# Side-chain changes in an antibody Fv against a YdhG-like protein

The target was a YdhG-like domain-containing protein from Flavobacteriaceae.

Target sequence: MEHETITNPLYIDVALRRMIKKHLPHLQIRKDDSSGFEAAGTIPTQQGKQKVDGFYFASTVPKPNDCRLYFFPIYTDPSLFENLDPVLRKCLKGKSCFHIKKMDDSLKSSIEAMIDKGISLYKEKGLLTS

Starting Fv, with each chain numbered sequentially: VH: QVQLQQSGAELMKPGASVKISCKATGYIGGAFLTEWVKQRPGHGLEWIGEIFPSYGITNYNEKFKGKATFTADTSSNTAYMQLSSLTSEDSAVYYCARSDVFEDGQMIYWGQGTSVTVSS VL: DIKMTQSPSSMYASLGERVTITCKASQDKEVELSWFQQKPGKSPKTLIYRTGNLADGVPSRFSGSGSGQDYSLTISSLEYEDMGIYYCLQTRTSPETFGSGTKLEIK

The predicted pose of the binder on its target:
Amino acid sequence: MEHETITNPLYIDVALRRMIKKHLPHLQIRKDDSSGFEAAGTIPTQQGKQKVDGFYFASTVPKPNDCRLYFFPIYTDPSLFENLDPVLRKCLKGKSCFHIKKMDDSLKSSIEAMIDKGISLYKEKGLLTS
Amino acid sequence: QVQLQQSGAELMKPGASVKISCKATGYIGGAFLTEWVKQRPGHGLEWIGEIFPSYGITNYNEKFKGKATFTADTSSNTAYMQLSSLTSEDSAVYYCARSDVFEDGQMIYWGQGTSVTVSS
Amino acid sequence: DIKMTQSPSSMYASLGERVTITCKASQDKEVELSWFQQKPGKSPKTLIYRTGNLADGVPSRFSGSGSGQDYSLTISSLEYEDMGIYYCLQTRTSPETFGSGTKLEIK
């Protein structure tokens, strides 16, 4: 159980990576190092004109003042996320990038719920192995 | 420096189709996303939709589904919009603009516009 | 769809005056607003993105602010080159929707 709000971008990044990794092996991890993290689906498919071994899902990149969560499902199917928790939505910059400066238990739960929705969407689209 | 060059003006007959091109040149970093906008006198600006060629994604304003079709050629950095079954309501200036899905610039670069005139 | 109600539809102002143009969102949700300037025969030019961020090459006399349903563009001291039509755009909710425009003229 979280005791306090996380404000260190590196610790936020660890928490975000953990949330995404909960969905292994339905996702695959393409990058997991000090510079960033990237996850994709597990079913080979077309991504534009390029054949890929899984459709892009999400990334995290720690920055000096926040941690960036790139969450592709909110861009591809924005209507599915119309009722996003207002605190989390306020972190969204542009079409798919959340700037997470601090994370309490409430925001953590909201992010987990959002990721779960993205997973359900990718399963529905046939992008994840079962 | 990104520049967007659109194809030239078009005079069209009702019922025809037209295809407008939008070529991006200059340094292209980050994600490539093209937005399409219609401007008709007395109607202001309308968002038609967008295409993200690297991921094969299109999003259309419901008003333009069936009217507009987006395609792209990533090797030439060119996006296309085809307008079908033209009517006088389609007479307008059409713009392309570039946005970045992964960062935060929305419609930062604009093409010069393409005038489409539909006559009888 | 979120409707953006832009006001005023047109206005006259004097050189050096402070000018404010507003856009009101039809729903009480946080939106991201961009602001554009369009001169006759030209394409739109981006002034502000994400409510308060000044686009590159835009003079510092332009600023944007707002939250909830109420958003504004401010020109701190009007100059002759600021004449044109100004549009807002919300990009948070699909479809993206423009305001109806504000024609700014100098007395």

All structures and binding outcomes described here came from computation, and none was measured.

## Step 1: Heavy-chain E50D and light-chain R92Y

With heavy-chain E50D and light-chain R92Y, predicted affinity rose, and the variant became the working design. In CDR-L3, the arginine had lain close to the like-charged target R89. Tyrosine packed against R89 and kept hydrogen bonds to this target segment, plausibly relieving repulsion.

In CDR-H2, the shorter aspartate retained the hydrogen bond to target Y75 but gave up a salt bridge with target K95. Heavy-chain N59 and V101 gained hydrogen bonds to the target backbone, while light-chain E32 lost one. Neither change could be credited alone.

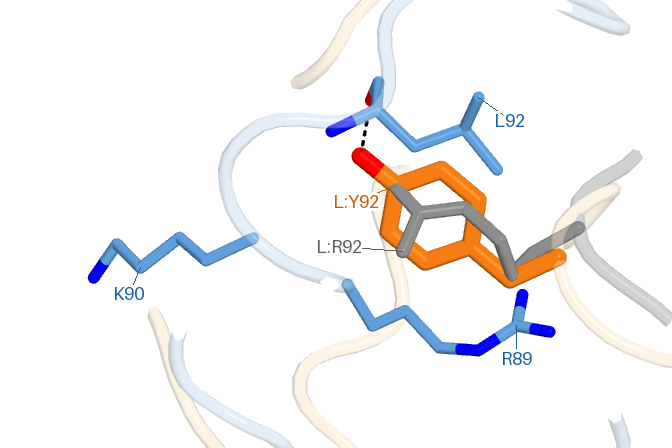
Light-chain R92Y beside target R89, K90 and L92, with the old side chain gray, the new one orange and target residues blue. Only one of the repeated predictions is pictured each time, with dashes for its possible hydrogen bonds; only those that persist from model to model count as bonds in the text.

## Step 2: Heavy-chain L33Y and N59L

Predicted affinity after heavy-chain L33Y and N59L was far lower, and no reliable binding pose emerged. The leucine in CDR-H1 had rested against target Y75 and K95, where tyrosine may have been too bulky. The asparagine in CDR-H2 had hydrogen-bonded to the backbone of target Y75, which a leucine side chain cannot do.

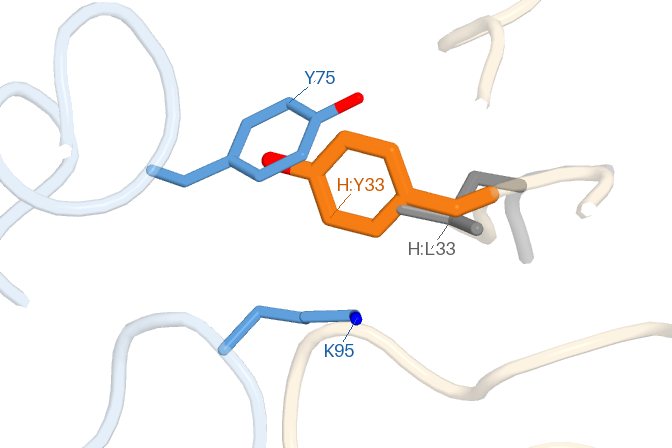
Heavy-chain L33Y, overlaid on the earlier pose, with target Y75 and K95.

## Step 3: Heavy-chain D50R, D100Y and F102M

Heavy-chain D50R, D100Y and F102M ranked far worse, leaving the complex uncertain. Arginine replaced the hydrogen-bond partner of target Y75 and probably brought positive charge near target K95, which D100 had only grazed. In CDR-H3, flexible methionine replaced a ring that had packed against target Y56, Y70 and F72. Either loss could have mattered.

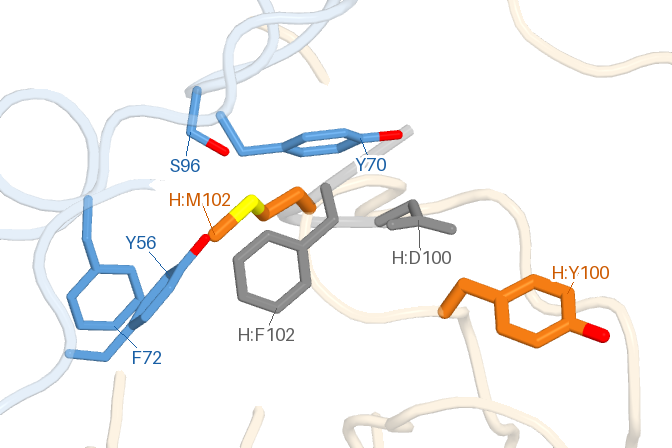
Heavy-chain F102M and D100Y with target Y56, Y70, F72 and S96.

## Step 4: Heavy-chain F52W, Y55H and S99N

When heavy-chain F52W, Y55H and S99N were combined, predicted affinity fell sharply, and the Fv could not be placed with confidence. F52 had lain against target F72 and Y75, and its CDR-H2 neighbor Y55 against target Q47, Y56 and F72. Tryptophan may have crowded this aromatic patch, while histidine offered a smaller, more polar ring. S99 had made little contact.

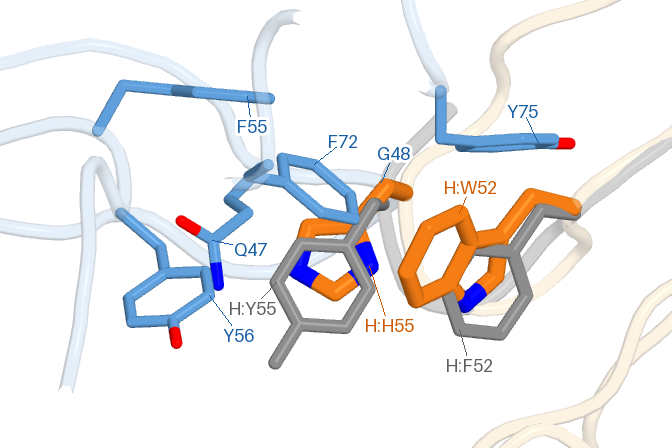
Heavy-chain Y55H and F52W, overlaid on the earlier pose, with target Q47, G48, F55, Y56, F72 and Y75.

## Step 5: Heavy-chain L33I and Y55F

Heavy-chain L33I and Y55F increased predicted affinity, and both were carried forward. Isoleucine preserved the packing on target Y75 and K95. Phenylalanine likewise stayed against target Q47, Y56 and F72, and its backbone gained a hydrogen bond with that of target G48. The tyrosine hydroxyl thus appeared dispensable, although the benefit could have come from either change.

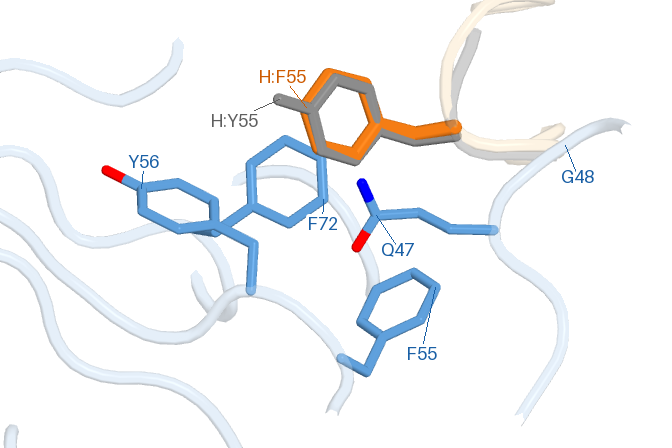
Heavy-chain Y55F among target Q47, G48, F55, Y56 and F72.

## Step 6: Heavy-chain F102Y and light-chain T91K

The variant carrying heavy-chain F102Y and light-chain T91K ranked far lower and had no dependable pose. The added hydroxyl may have found neither room nor a partner among target Y56, Y70 and F72. Alternatively, lysine may have been repelled by target R89, which the CDR-L3 threonine had just brushed.

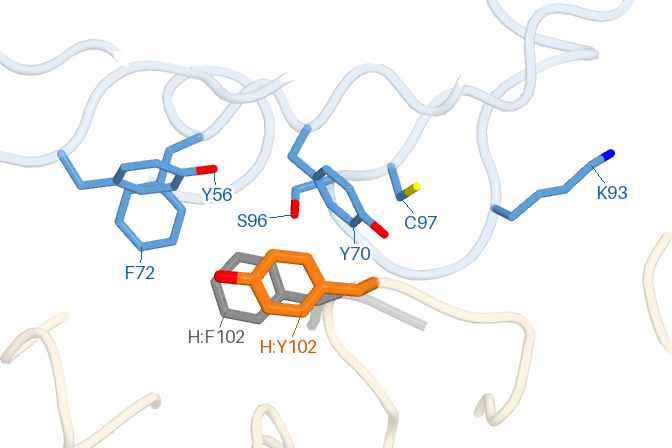
Heavy-chain F102Y with target Y56, Y70, F72, K93, S96 and C97.

## Step 7: Heavy-chain S54R and light-chain Y92V

Heavy-chain S54R and light-chain Y92V left predicted affinity about the same and were not kept. Arginine, like serine, scarcely reached target Q47 and G48, though heavy-chain F55 lost its backbone bond to G48. Valine reproduced the tyrosine's packing and backbone hydrogen bond with target R89, suggesting that this site did not require a ring.

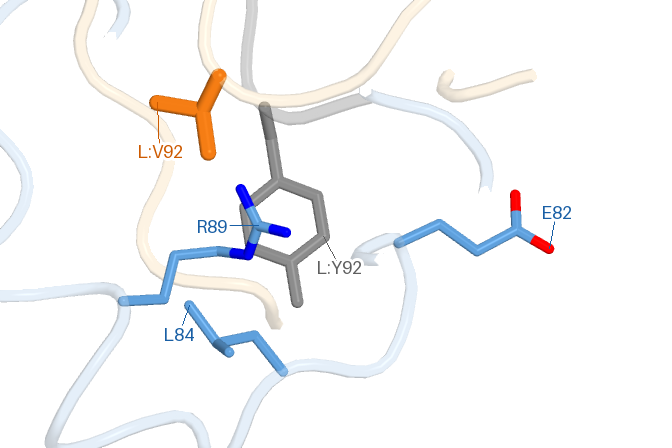
Light-chain Y92V with target E82, L84 and R89.

## Step 8: Heavy-chain E35K and F52N, light-chain E30A

Together, heavy-chain E35K and F52N and light-chain E30A decreased predicted affinity greatly. The charge reversal in CDR-H1 turned a salt bridge with target K95 into a likely repulsion. Asparagine hydrogen-bonded to target Y75 but lost the ring's packing on target F72, and alanine in CDR-L1 lost touch with target K90.

Hydrogen bonds from heavy-chain D50, N59 and V101 also disappeared. New contacts, including a salt bridge between heavy-chain D104 and target R68, apparently did not compensate.

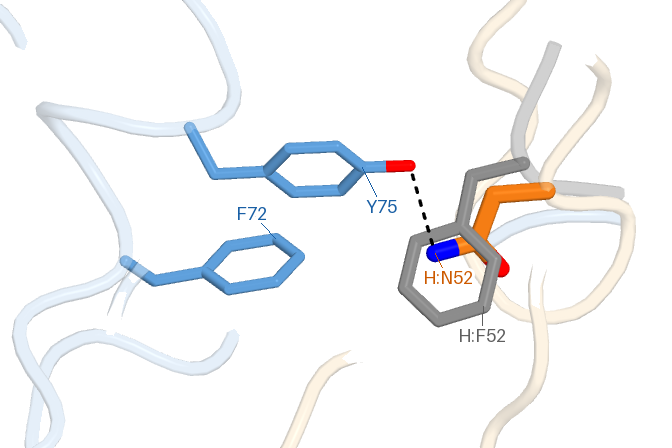
Heavy-chain F52N beside target F72 and Y75.

## Step 9: Heavy-chain F52W and F55I

Heavy-chain F52W and F55I ranked far worse, with no trustworthy model of the complex. Both phenylalanines had packed on target F72. Tryptophan enlarged one ring, and branched isoleucine removed the other's flat face. Hydrophobicity alone therefore seemed insufficient here, although tryptophan was never tested by itself.

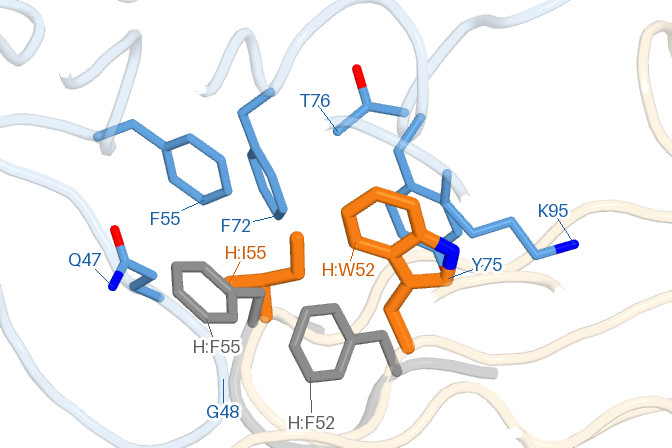
Heavy-chain F55I and F52W, overlaid on the earlier pose, with target Q47, G48, F55, F72, Y75, T76 and K95.

## Step 10: Light-chain E30M and Y92M

Predicted affinity with light-chain E30M and Y92M was essentially unchanged, so the working design stood. M30 made no steady contact, but light-chain V31 took over packing on target K90. M92 packed on target L92 and G94 instead of R89, while light-chain R50 lost its packing on target K93. This region seemed able to trade one contact for another.

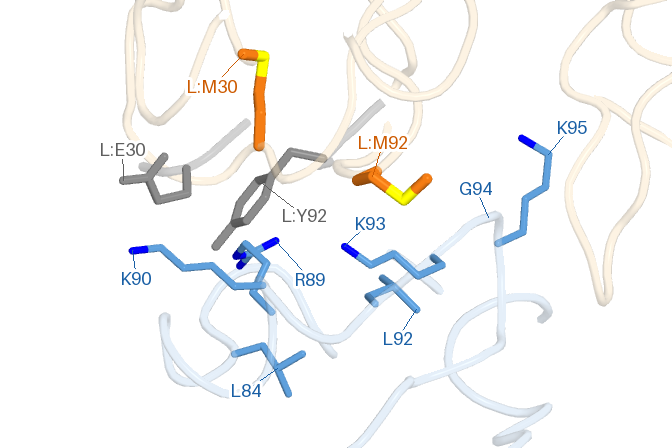
Light-chain Y92M and E30M with target L84, R89, K90 and L92 through K95.

## Step 11: Heavy-chain D50E and light-chain R50Y

With heavy-chain D50E and light-chain R50Y, predicted affinity fell. Glutamate restored the salt bridge to target K95, and tyrosine in CDR-L2 packed on target K93 and G94 without arginine's like charge. Despite these apparent gains, heavy-chain I57 lost its packing on target T76, and the heavy-chain N59 and V101 hydrogen bonds acquired in step 1 vanished. Those bonds had come and gone with aspartate, suggesting, without proving, that the shorter acid seated the heavy chain better.

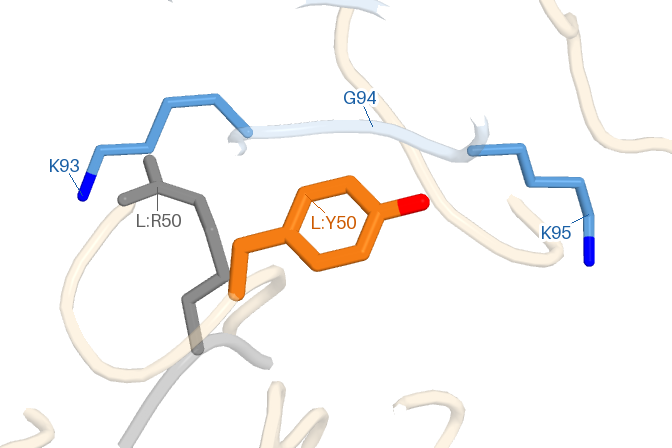
Light-chain R50Y beside target K93, G94 and K95.

## Step 12: Heavy-chain I57E and light-chain R50K

Heavy-chain I57E with light-chain R50K ranked far lower, and its pose was unresolved. The CDR-H2 isoleucine had covered target F72, Y75 and T76, a largely nonpolar surface where burying a carboxylate would be costly. That seemed the likelier cause, since lysine preserved the charge already present near target K93.

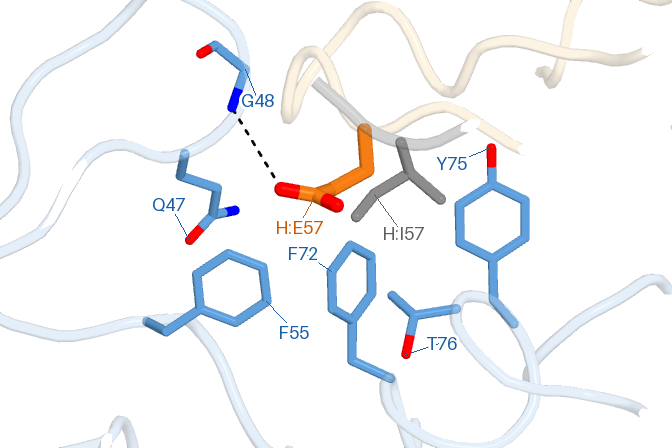
Heavy-chain I57E with target Q47, G48, F55, F72, Y75 and T76.

## Step 13: Heavy-chain P53T, S54T and F55R

After heavy-chain P53T, S54T and F55R, predicted affinity dropped steeply and no convincing pose remained. The proline and serine had hardly touched the target, though proline may have helped shape CDR-H2. Arginine put a flexible, charged group where a ring had met target Q47, Y56 and F72, probably a poor match.

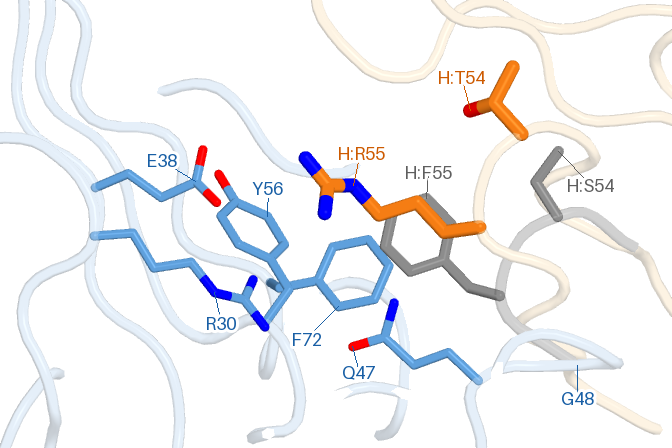
Heavy-chain F55R and S54T with target R30, E38, Q47, G48, Y56 and F72.

## Step 14: Heavy-chain F52L, P53A and F55P

Heavy-chain F52L, P53A and F55P gave a much lower predicted affinity, without a credible placement on the target. The changes removed both CDR-H2 rings from target F72. Shifting the proline may also have reshaped the backbone that had hydrogen-bonded to target G48.

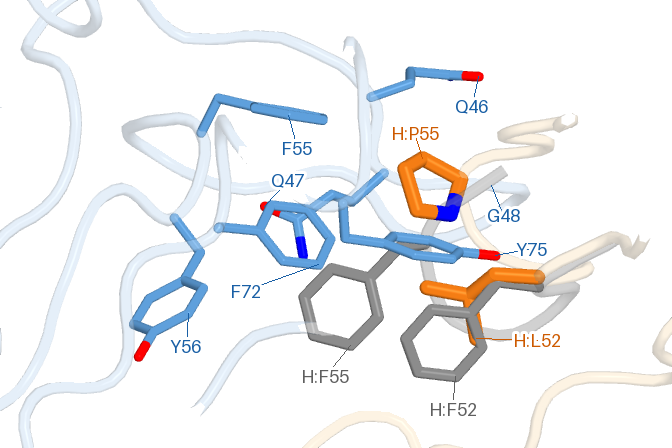
Heavy-chain F55P and F52L with target Q46, Q47, G48, F55, Y56, F72 and Y75.

## Step 15: Heavy-chain A31G, light-chain E30Y and T93L

Heavy-chain A31G with light-chain E30Y and T93L ranked higher and became the working design. Tyrosine packed on target R89 as well as K90, whereas glutamate had reached only K90. A ring can lie along the long side chains of these basic residues, which may have helped. Leucine kept the threonine's packing on target E82, and neither alanine nor glycine steadily touched the target, so contacts did not explain any contribution from those changes.

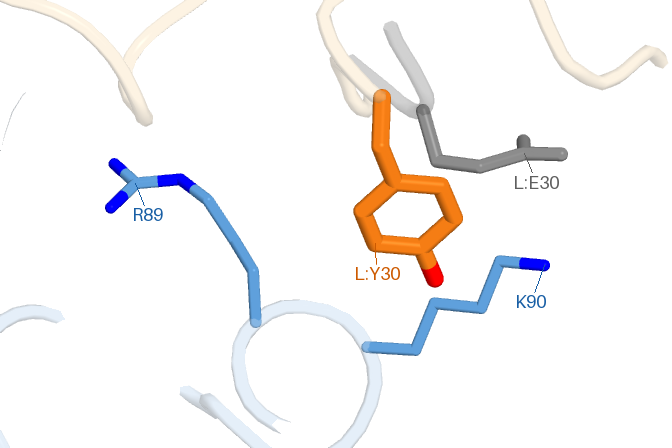
Light-chain E30Y beside target R89 and K90.

## The resulting design

The best design combined heavy-chain A31G, L33I, E50D and Y55F with light-chain E30Y, R92Y and T93L. It ranked far better than the start and had a confidently modelled interface.

Its sequence: VH: QVQLQQSGAELMKPGASVKISCKATGYIGGGFITEWVKQRPGHGLEWIGDIFPSFGITNYNEKFKGKATFTADTSSNTAYMQLSSLTSEDSAVYYCARSDVFEDGQMIYWGQGTSVTVSS VL: DIKMTQSPSSMYASLGERVTITCKASQDKYVELSWFQQKPGKSPKTLIYRTGNLADGVPSRFSGSGSGQDYSLTISSLEYEDMGIYYCLQTYLSPETFGSGTKLEIK

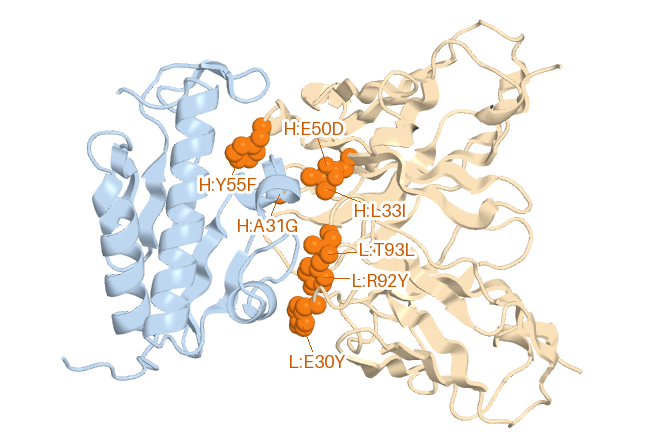
The whole complex, with the target pale blue, the Fv pale orange and side chains differing from the start as orange spheres.

## What the target asked of a binder

On the aromatic patch formed by target Y56, Y70, F72 and Y75, the predictions favored phenylalanines at heavy-chain 52, 55 and 102, flanked by isoleucines at 33 and 57. They also favored heavy-chain D50 and N59 as hydrogen-bond partners for target Y75, and backbone pairing between heavy-chain V101 and target S96.

Target K95 was best served in the models by acids at heavy-chain 35 and light-chain 96. Near target R89 and K90, the predictions favored uncharged packing, with tyrosines at light-chain 30 and 92, although valine and methionine appeared tolerable at 92.

The predictions argued against adding positive charge near target K95 or R89, placing charge on the aromatic patch, and enlarging or removing the heavy-chain rings. Because changes were always made in groups, these preferences remained inferences.